Biochemist: The target is the addiction module toxin RelE from the Parcubacteria group: MTLWHIEFSEEAENDVESLDKAIRKRVFNTLERLETHFDDMVPMPLGGLWKGFFKLRVGDWRIIHKVRTIENVLMIHYIDRGDKIYKRKK

The starting antibody Fv, numbered sequentially along each chain, is: VH: QVQLQESGPGLVAPSQSLSITCTVSGFMVDLMAPNWVRQPPGKGLEWLGMITMTYMFSYNSALKSRLSISKDNSKSQVFLKMNSLHTDDTARYYCARIGRFRKKYWGQGTTVTVSS VL: DIVLTQSPASLSASVGETVTITCRASGNRPIEFAWYQQKQGKSPQLLVYYNMTSMDGVPSRFSGSGSGTQYSLKINSLQPDDFGSYYCQHVFLTFQTFGGGTKLEIK

Co-folded model of the target and the binder:
Amino acid sequence: MTLWHIEFSEEAENDVESLDKAIRKRVFNTLERLETHFDDMVPMPLGGLWKGFFKLRVGDWRIIHKVRTIENVLMIHYIDRGDKIYKRKK
Amino acid sequence: QVQLQESGPGLVAPSQSLSITCTVSGFMVDLMAPNWVRQPPGKGLEWLGMITMTYMFSYNSALKSRLSISKDNSKSQVFLKMNSLHTDDTARYYCARIGRFRKKYWGQGTTVTVSS
Amino acid sequence: DIVLTQSPASLSASVGETVTITCRASGNRPIEFAWYQQKQGKSPQLLVYYNMTSMDGVPSRFSGSGSGTQYSLKINSLQPDDFGSYYCQHVFLTFQTFGGGTKLEIK
């Protein structure tokens, strides 16, 4: 019922460009599922310095996003390997 | 350098179909939510439709029965097809990355004339 | 569907004048509202996005304003290079609408 739209930060666009083709495809498939089933999904909130952000898991990779409820936008902030993602700027 | 280049048939007879290809360089089509916009001679811009980065489609409601938008990320190409052409479909056709994106890009456009 | 009524359709003005172009939306508050300039024979170029944010390189004499269903583009101290056509754009979810355009001509 509610229509959600994926947007990418400049950093996330750069992250996508760095992915190999197979991982990129899996990331976009995961994002499609997030976009179409957002209201049905169990949120995975982050804490600490990342309070207000959420994560999705794609194998060894993580998609860090934030919800802009007024705009119905799912803003993708970072896409990185799980051991590196929390070293990124907040 | 981002470039969007439209390529179309130029002249098409009424009742036939229009096919236009937009070739994208310097930017990943995966990250492009391609839009098609047309402009009849001496008239304003008319949005035709778009395909999102996640393959959801949105079309101008007045034209949607005749429109089909698709893309091929591996070829860096975006496609517009319009069926059942009328002379009123004569216009310059643009592919573009517009809408909620900060970095917006327009092609130069290609002119299509629908005439017998 | 959203109808975007842009006025005036044409406008004659002299260099140095200040002009205002308006757009009224028939419905939903846009997620984004933008203004484009189009010179003869060229593709449209973005001037203002998110209602009030000018693109890099756009002179400060161009300013966007408005909210809800009514929006304006103001051009102070018109320069010769400002003559051309102007279009507003309403963005709501995946749907987009352009205004009918305003042709700005030198008097």

Structural biologist: All the structures and effects we discuss are computer predictions, and real binding may differ.

Biochemist: What happens with H:M28L+H:T54R, in CDR-H1 and CDR-H2?

Structural biologist: It ranks worse than the starting design, which remains the current lead. There, H:Met28 lies against the target's Glu17 and Arg24, while H:Thr54 touches the target's Leu31 and Glu32 and hydrogen-bonds to Glu35. The variant cannot be placed reliably. Arginine may be too long for the threonine's site, but either substitution could be responsible.

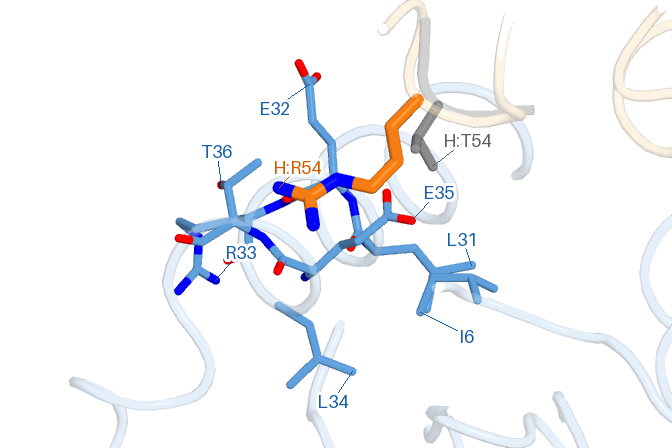
H:T54R is overlaid on the lead's pose near the target's Leu31, Glu32 and Glu35, with the old side chain gray, the new one orange and target residues blue. The close-ups each come from a single predicted structure, whose polar contacts are dashed; only those that persist from model to model count as bonds in the text.

Biochemist: And H:L31S+H:R97G, in CDR-H1 and CDR-H3?

Structural biologist: This ranks worse, with no dependable binding arrangement. H:Leu31 normally covers the target's Phe8, Glu13 and Val16, and H:Arg97 forms a salt bridge with Glu13. Serine offers little hydrophobic surface and glycine has no side chain, so two neighboring anchors probably disappear together.

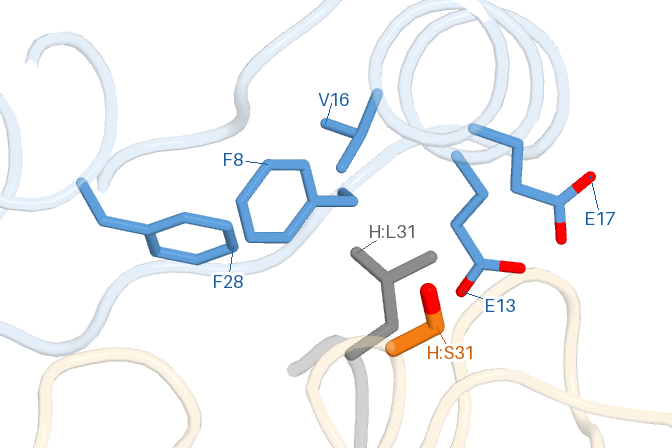
H:L31S is overlaid on the lead's pose beside the target's Phe8, Glu13 and Val16.

Biochemist: What about L:I31V+L:T94I, in CDR-L1 and CDR-L3?

Structural biologist: The ranking hardly moves, so the lead stays. L:Ile31 only grazes the target's Glu71, as L:Thr94 does His5, and neither replacement keeps a stable contact. L:Leu93 also leaves the target's Leu3. These light-chain contacts seem to contribute little here.

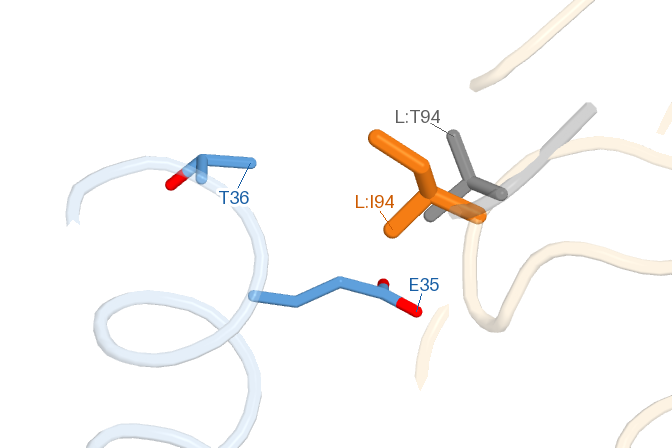
L:T94I is shown in the variant's pose with the target's Glu35 and Thr36.

Biochemist: How does H:M53F fare, in CDR-H2?

Structural biologist: It ranks level with the lead and is not kept. The methionine rests on the target's Phe8, whereas the phenylalanine rests on Phe28. Trading one aromatic partner for another may explain the even result.

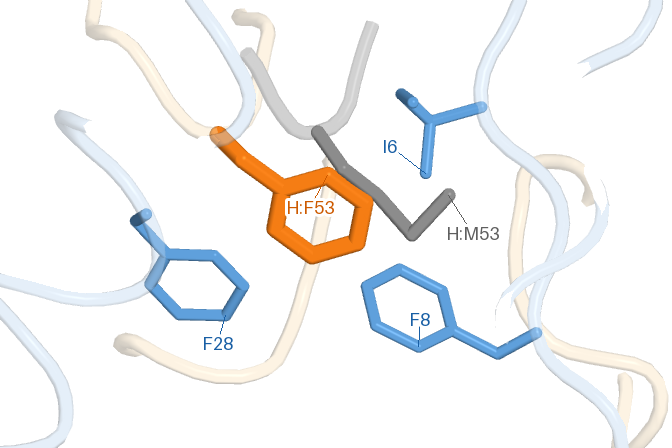
H:M53F is shown with the target's Ile6, Phe8 and Phe28.

Biochemist: And H:R100H+H:K103I, both in CDR-H3?

Structural biologist: That pair ranks worse, and its position on the target becomes uncertain. In the lead, H:Arg100 lies along the target's Glu7 and pairs with its charge, while H:Lys103 pairs with Glu10. Histidine is mostly neutral and isoleucine is nonpolar, so I suspect the loop loses its electrostatic fit to this acidic surface.

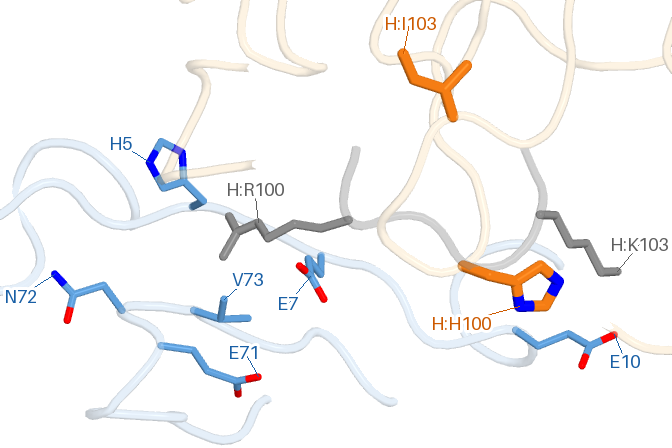
H:R100H+H:K103I is overlaid on the lead's pose near the target's Glu7 and Glu10.

Biochemist: What does H:D30E+H:R100L do, in CDR-H1 and CDR-H3?

Structural biologist: It ranks worse. H:Asp30 sits against the target's Phe28 in the lead, and glutamate lengthens it without changing its charge. Leucine cannot replace the salt bridge from H:Arg100 to Glu7. No trustworthy complex emerges, so I cannot separate their effects.

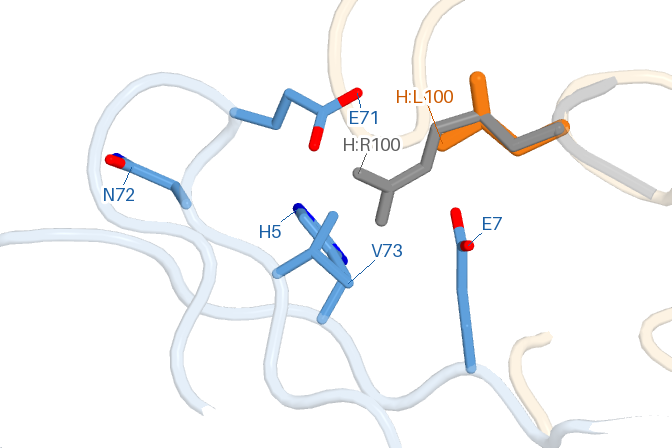
H:R100L is overlaid on the lead's pose near the target's His5, Glu7 and Glu71.

Biochemist: What about L:L93A alone, in CDR-L3?

Structural biologist: It ranks about the same and is not adopted. The leucine touches the target's Leu3, while the alanine meets His5 as the antibody shifts. H:Thr54 gains contact with Ile6, but H:Arg100 approaches the like-charged Arg68, so gains and costs may cancel.

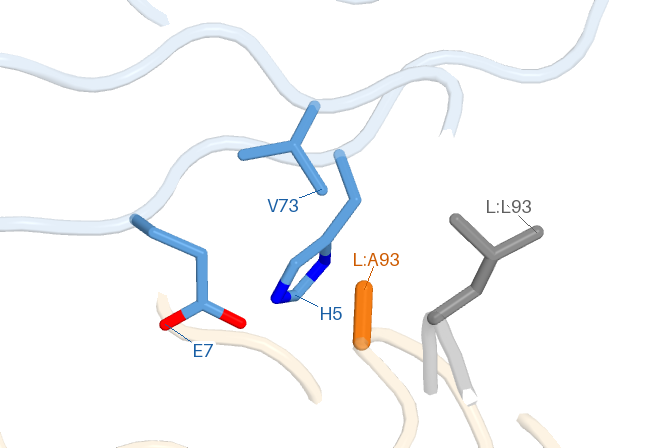
L:L93A is shown in the variant's pose with the target's His5, Glu7 and Val73.

Biochemist: And H:L31I+H:R100G, in CDR-H1 and CDR-H3?

Structural biologist: The ranking is essentially unchanged, as is the lead. Isoleucine keeps leucine's contacts with the target's Phe8, Glu13 and Val16 and adds Phe28. Glycine gives up the Glu7 salt bridge, but in the shifted complex H:Phe101 meets Glu7 and H:Met28 reaches Val16. Extra packing may offset the lost charge pair.

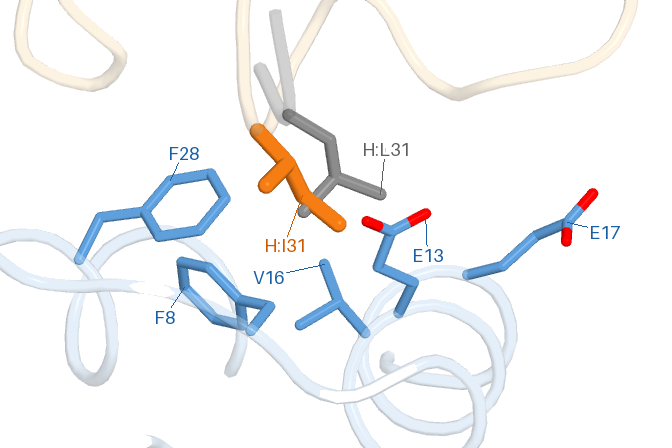
H:L31I is shown among the target's Phe8, Glu13, Val16 and Phe28.

Biochemist: How about H:T54L by itself, in CDR-H2?

Structural biologist: It ranks worse, and the antibody has no convincing placement. Leucine is bulkier than threonine and cannot hydrogen-bond to the target's Glu35. Together with the earlier arginine variant, this suggests that the site suits a small side chain with a hydroxyl.

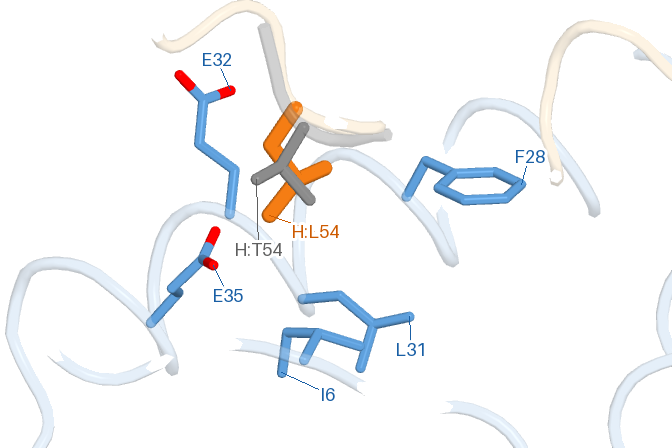
H:T54L is overlaid on the lead's pose beside the target's Leu31, Glu32 and Glu35.

Biochemist: What comes of H:D30E+H:L31I, neighbors in CDR-H1?

Structural biologist: This variant ranks better and becomes the current lead. H:Glu30 keeps the aspartate's contact with the target's Phe28, and H:Ile31 again adds that ring to its partners. The antibody repositions, bringing H:Met28 onto Phe28 too and H:Phe101 onto Met75, although L:Leu93 leaves Leu3 and H:Arg100 nears Arg68. Fuller coverage of Phe28 is a plausible reason, but neither substitution is tested alone.

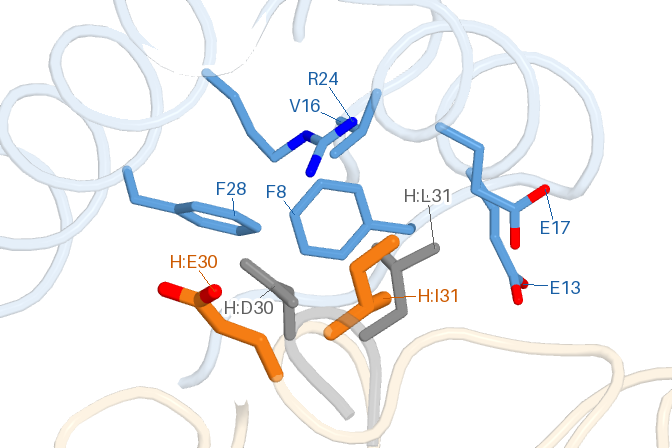
H:D30E+H:L31I is shown with the target's Phe8, Val16, Arg24 and Phe28.

Biochemist: From that lead, what does H:R102M+L:L93T do, in CDR-H3 and CDR-L3?

Structural biologist: It ranks far worse, with no reliable docking. H:Arg102 forms a salt bridge to the target's Glu10 in the lead, which neutral methionine cannot do. L:Leu93 merely brushes Glu71. The lost charge is an obvious suspect, but the threonine could matter too.

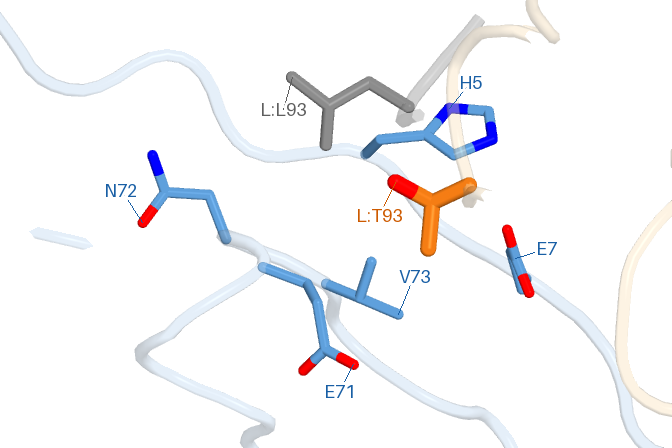
L:L93T is shown near the target's His5, Glu7, Glu71 and Val73.

Biochemist: And H:I31M+L:T94R, in CDR-H1 and CDR-L3?

Structural biologist: That ranks much worse. Methionine touches the same target residues as H:Ile31, and L:Arg94 exchanges threonine's His5 contact for Leu3 and a hydrogen bond to the Trp4 backbone. However, the antibody moves, H:Met28 leaves Phe28, and H:Lys103 loses the salt bridge it makes with Glu13 in the lead. The new bond apparently does not compensate.

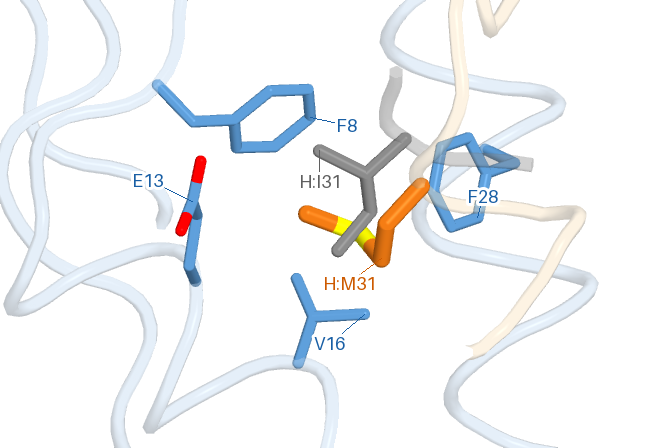
H:I31M is shown among the target's Phe8, Glu13, Val16 and Phe28.

Biochemist: What about H:E30D+L:L93T, restoring the CDR-H1 aspartate while changing CDR-L3?

Structural biologist: The result ranks far worse. H:Asp30 still touches the target's Phe28, and L:Thr93 settles against Glu7 and Val73, where leucine only skims Glu71. As the complex shifts, H:Phe101 moves from Met75 to Glu13, H:Met28 loses Phe28, and the salt bridge from H:Lys103 to Glu13 breaks. Both variants with L:Thr93 fare badly, which casts suspicion on it without isolating it.

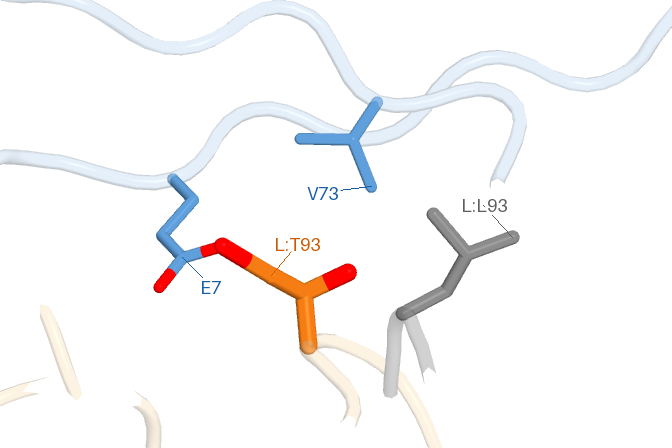
L:L93T is shown in the variant's pose with the target's Glu7 and Val73.

Biochemist: How does H:M56R+L:Y50F fare, in CDR-H2 and CDR-L2?

Structural biologist: It ranks better, and both substitutions enter the current lead. H:Met56 has no consistent partner in the outgoing lead, whereas arginine lies against the target's Leu3, hydrogen-bonds to the Trp4 backbone and forms a salt bridge with Glu35. L:Phe50 gives up tyrosine's faint contact with Arg68, and H:Arg100 is no longer close to that positive charge. The new arginine's contacts seem the likelier cause, though the light-chain change may contribute.

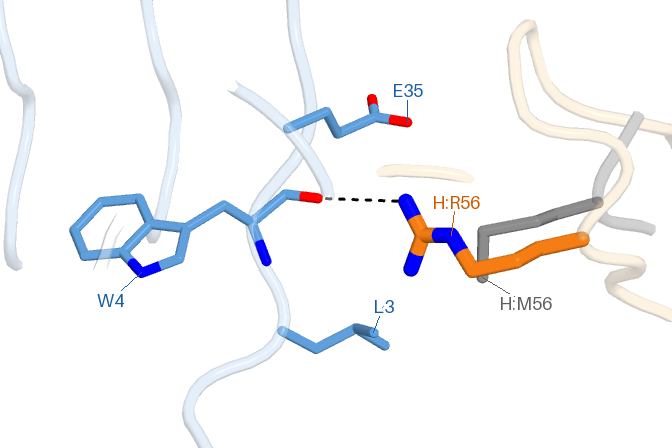
H:M56R is shown with the target's Leu3, Trp4 and Glu35.

Biochemist: Then what about H:R56Y+H:F101L, in CDR-H2 and CDR-H3?

Structural biologist: It ranks worse than the new lead. Tyrosine retains the contact with the target's Leu3 but loses arginine's links to Trp4 and Glu35. At H:101, leucine touches Ser9, where phenylalanine rests on Met75. Losing either the polar bonds or that hydrophobic contact could explain the decline.

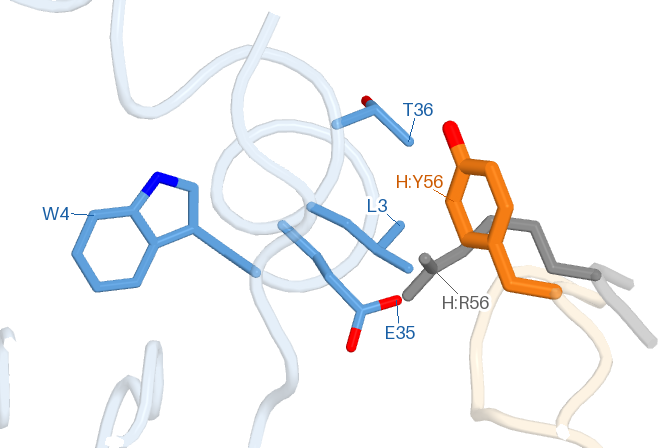
H:R56Y is shown with the target's Leu3, Trp4, Glu35 and Thr36.

Biochemist: And H:G26D+H:I31M, both in CDR-H1?

Structural biologist: This one ranks far worse. H:Gly26 lies just within reach of the target's Glu17, while aspartate finds no lasting partner and might be repelled. H:Met31 keeps isoleucine's partners, yet H:Met28 and H:Met53 lose Phe28, and H:Met53 also loses the target's Leu31. H:Arg100 nears Arg68 again, and added contacts from H:Thr54 to Ile6 and H:Arg56 to Glu35 do not rescue it. Both H:Met31 variants loosen the packing around Phe28, so compact isoleucine may better support its neighbors.

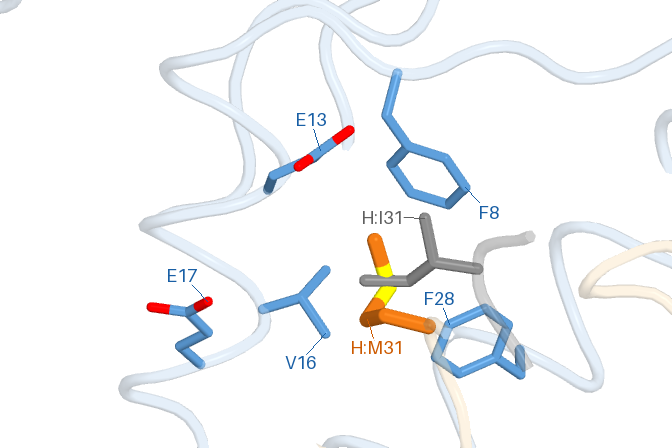
H:I31M is shown with the target's Phe8, Val16, Glu17 and Phe28.

Biochemist: What does L:L93A do on the current lead?

Structural biologist: Here it ranks better and is kept. Leucine presses against the target's His5 in this background, whereas alanine only lightly touches His5, Glu7, Glu71 and Val73. L:Phe92 gains Glu71 and H:Arg100 gains Met75, although H:Arg100 also approaches Arg68 and H:Met28 loses Val16. The smaller side chain may let nearby residues settle closer. Since it makes no real difference on the starting design, its benefit depends on the other substitutions.

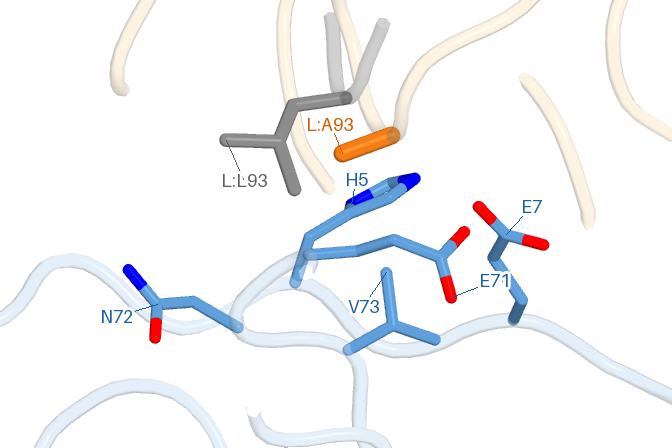
L:L93A is shown with the target's His5, Glu7, Glu71 and Val73.

Biochemist: Which design comes out on top overall?

Structural biologist: That one, carrying H:D30E+H:L31I+H:M56R+L:Y50F+L:L93A. It ranks far better than the start, and its interface is predicted with confidence: VH: QVQLQESGPGLVAPSQSLSITCTVSGFMVEIMAPNWVRQPPGKGLEWLGMITMTYRFSYNSALKSRLSISKDNSKSQVFLKMNSLHTDDTARYYCARIGRFRKKYWGQGTTVTVSS VL: DIVLTQSPASLSASVGETVTITCRASGNRPIEFAWYQQKQGKSPQLLVYFNMTSMDGVPSRFSGSGSGTQYSLKINSLQPDDFGSYYCQHVFATFQTFGGGTKLEIK

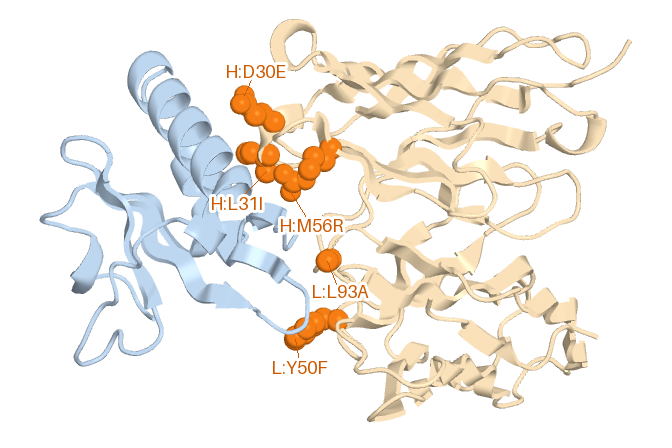
The whole final complex is shown with the target pale blue, the binder pale orange and the side chains that differ from the start as orange spheres.

Biochemist: So what does this target want from a binder?

Structural biologist: The predictions favor close packing over its Phe8 and Phe28, supplied by branched H:Ile31 and flexible H:Met28 and H:Met53, with H:Glu30 alongside. Next to that patch, they favor small, polar H:Thr54 bonding to Glu35, and a long hydrogen-bond donor, H:Arg56, reaching the Trp4 backbone. That arginine's salt bridge to Glu35 is not evident in the final model.

They also favor a positively charged CDR-H3 facing the target's glutamates. H:Arg97 and H:Lys103 pair with Glu13, H:Arg102 with Glu10, and H:Arg100 with Glu7 and Glu71, despite nearby Arg68. The light chain works at the edge, where small L:Ala93 accompanies contacts from L:Phe92 to Ile70 and Glu71.

The clearest thing to avoid is replacing H:Thr54 with a bulky, nonpolar residue. Serine or methionine at H:31, threonine at L:93 and removal of CDR-H3 charges also look unfavorable, though that evidence comes from paired substitutions, and losing H:Arg100 is tolerated in one pairing.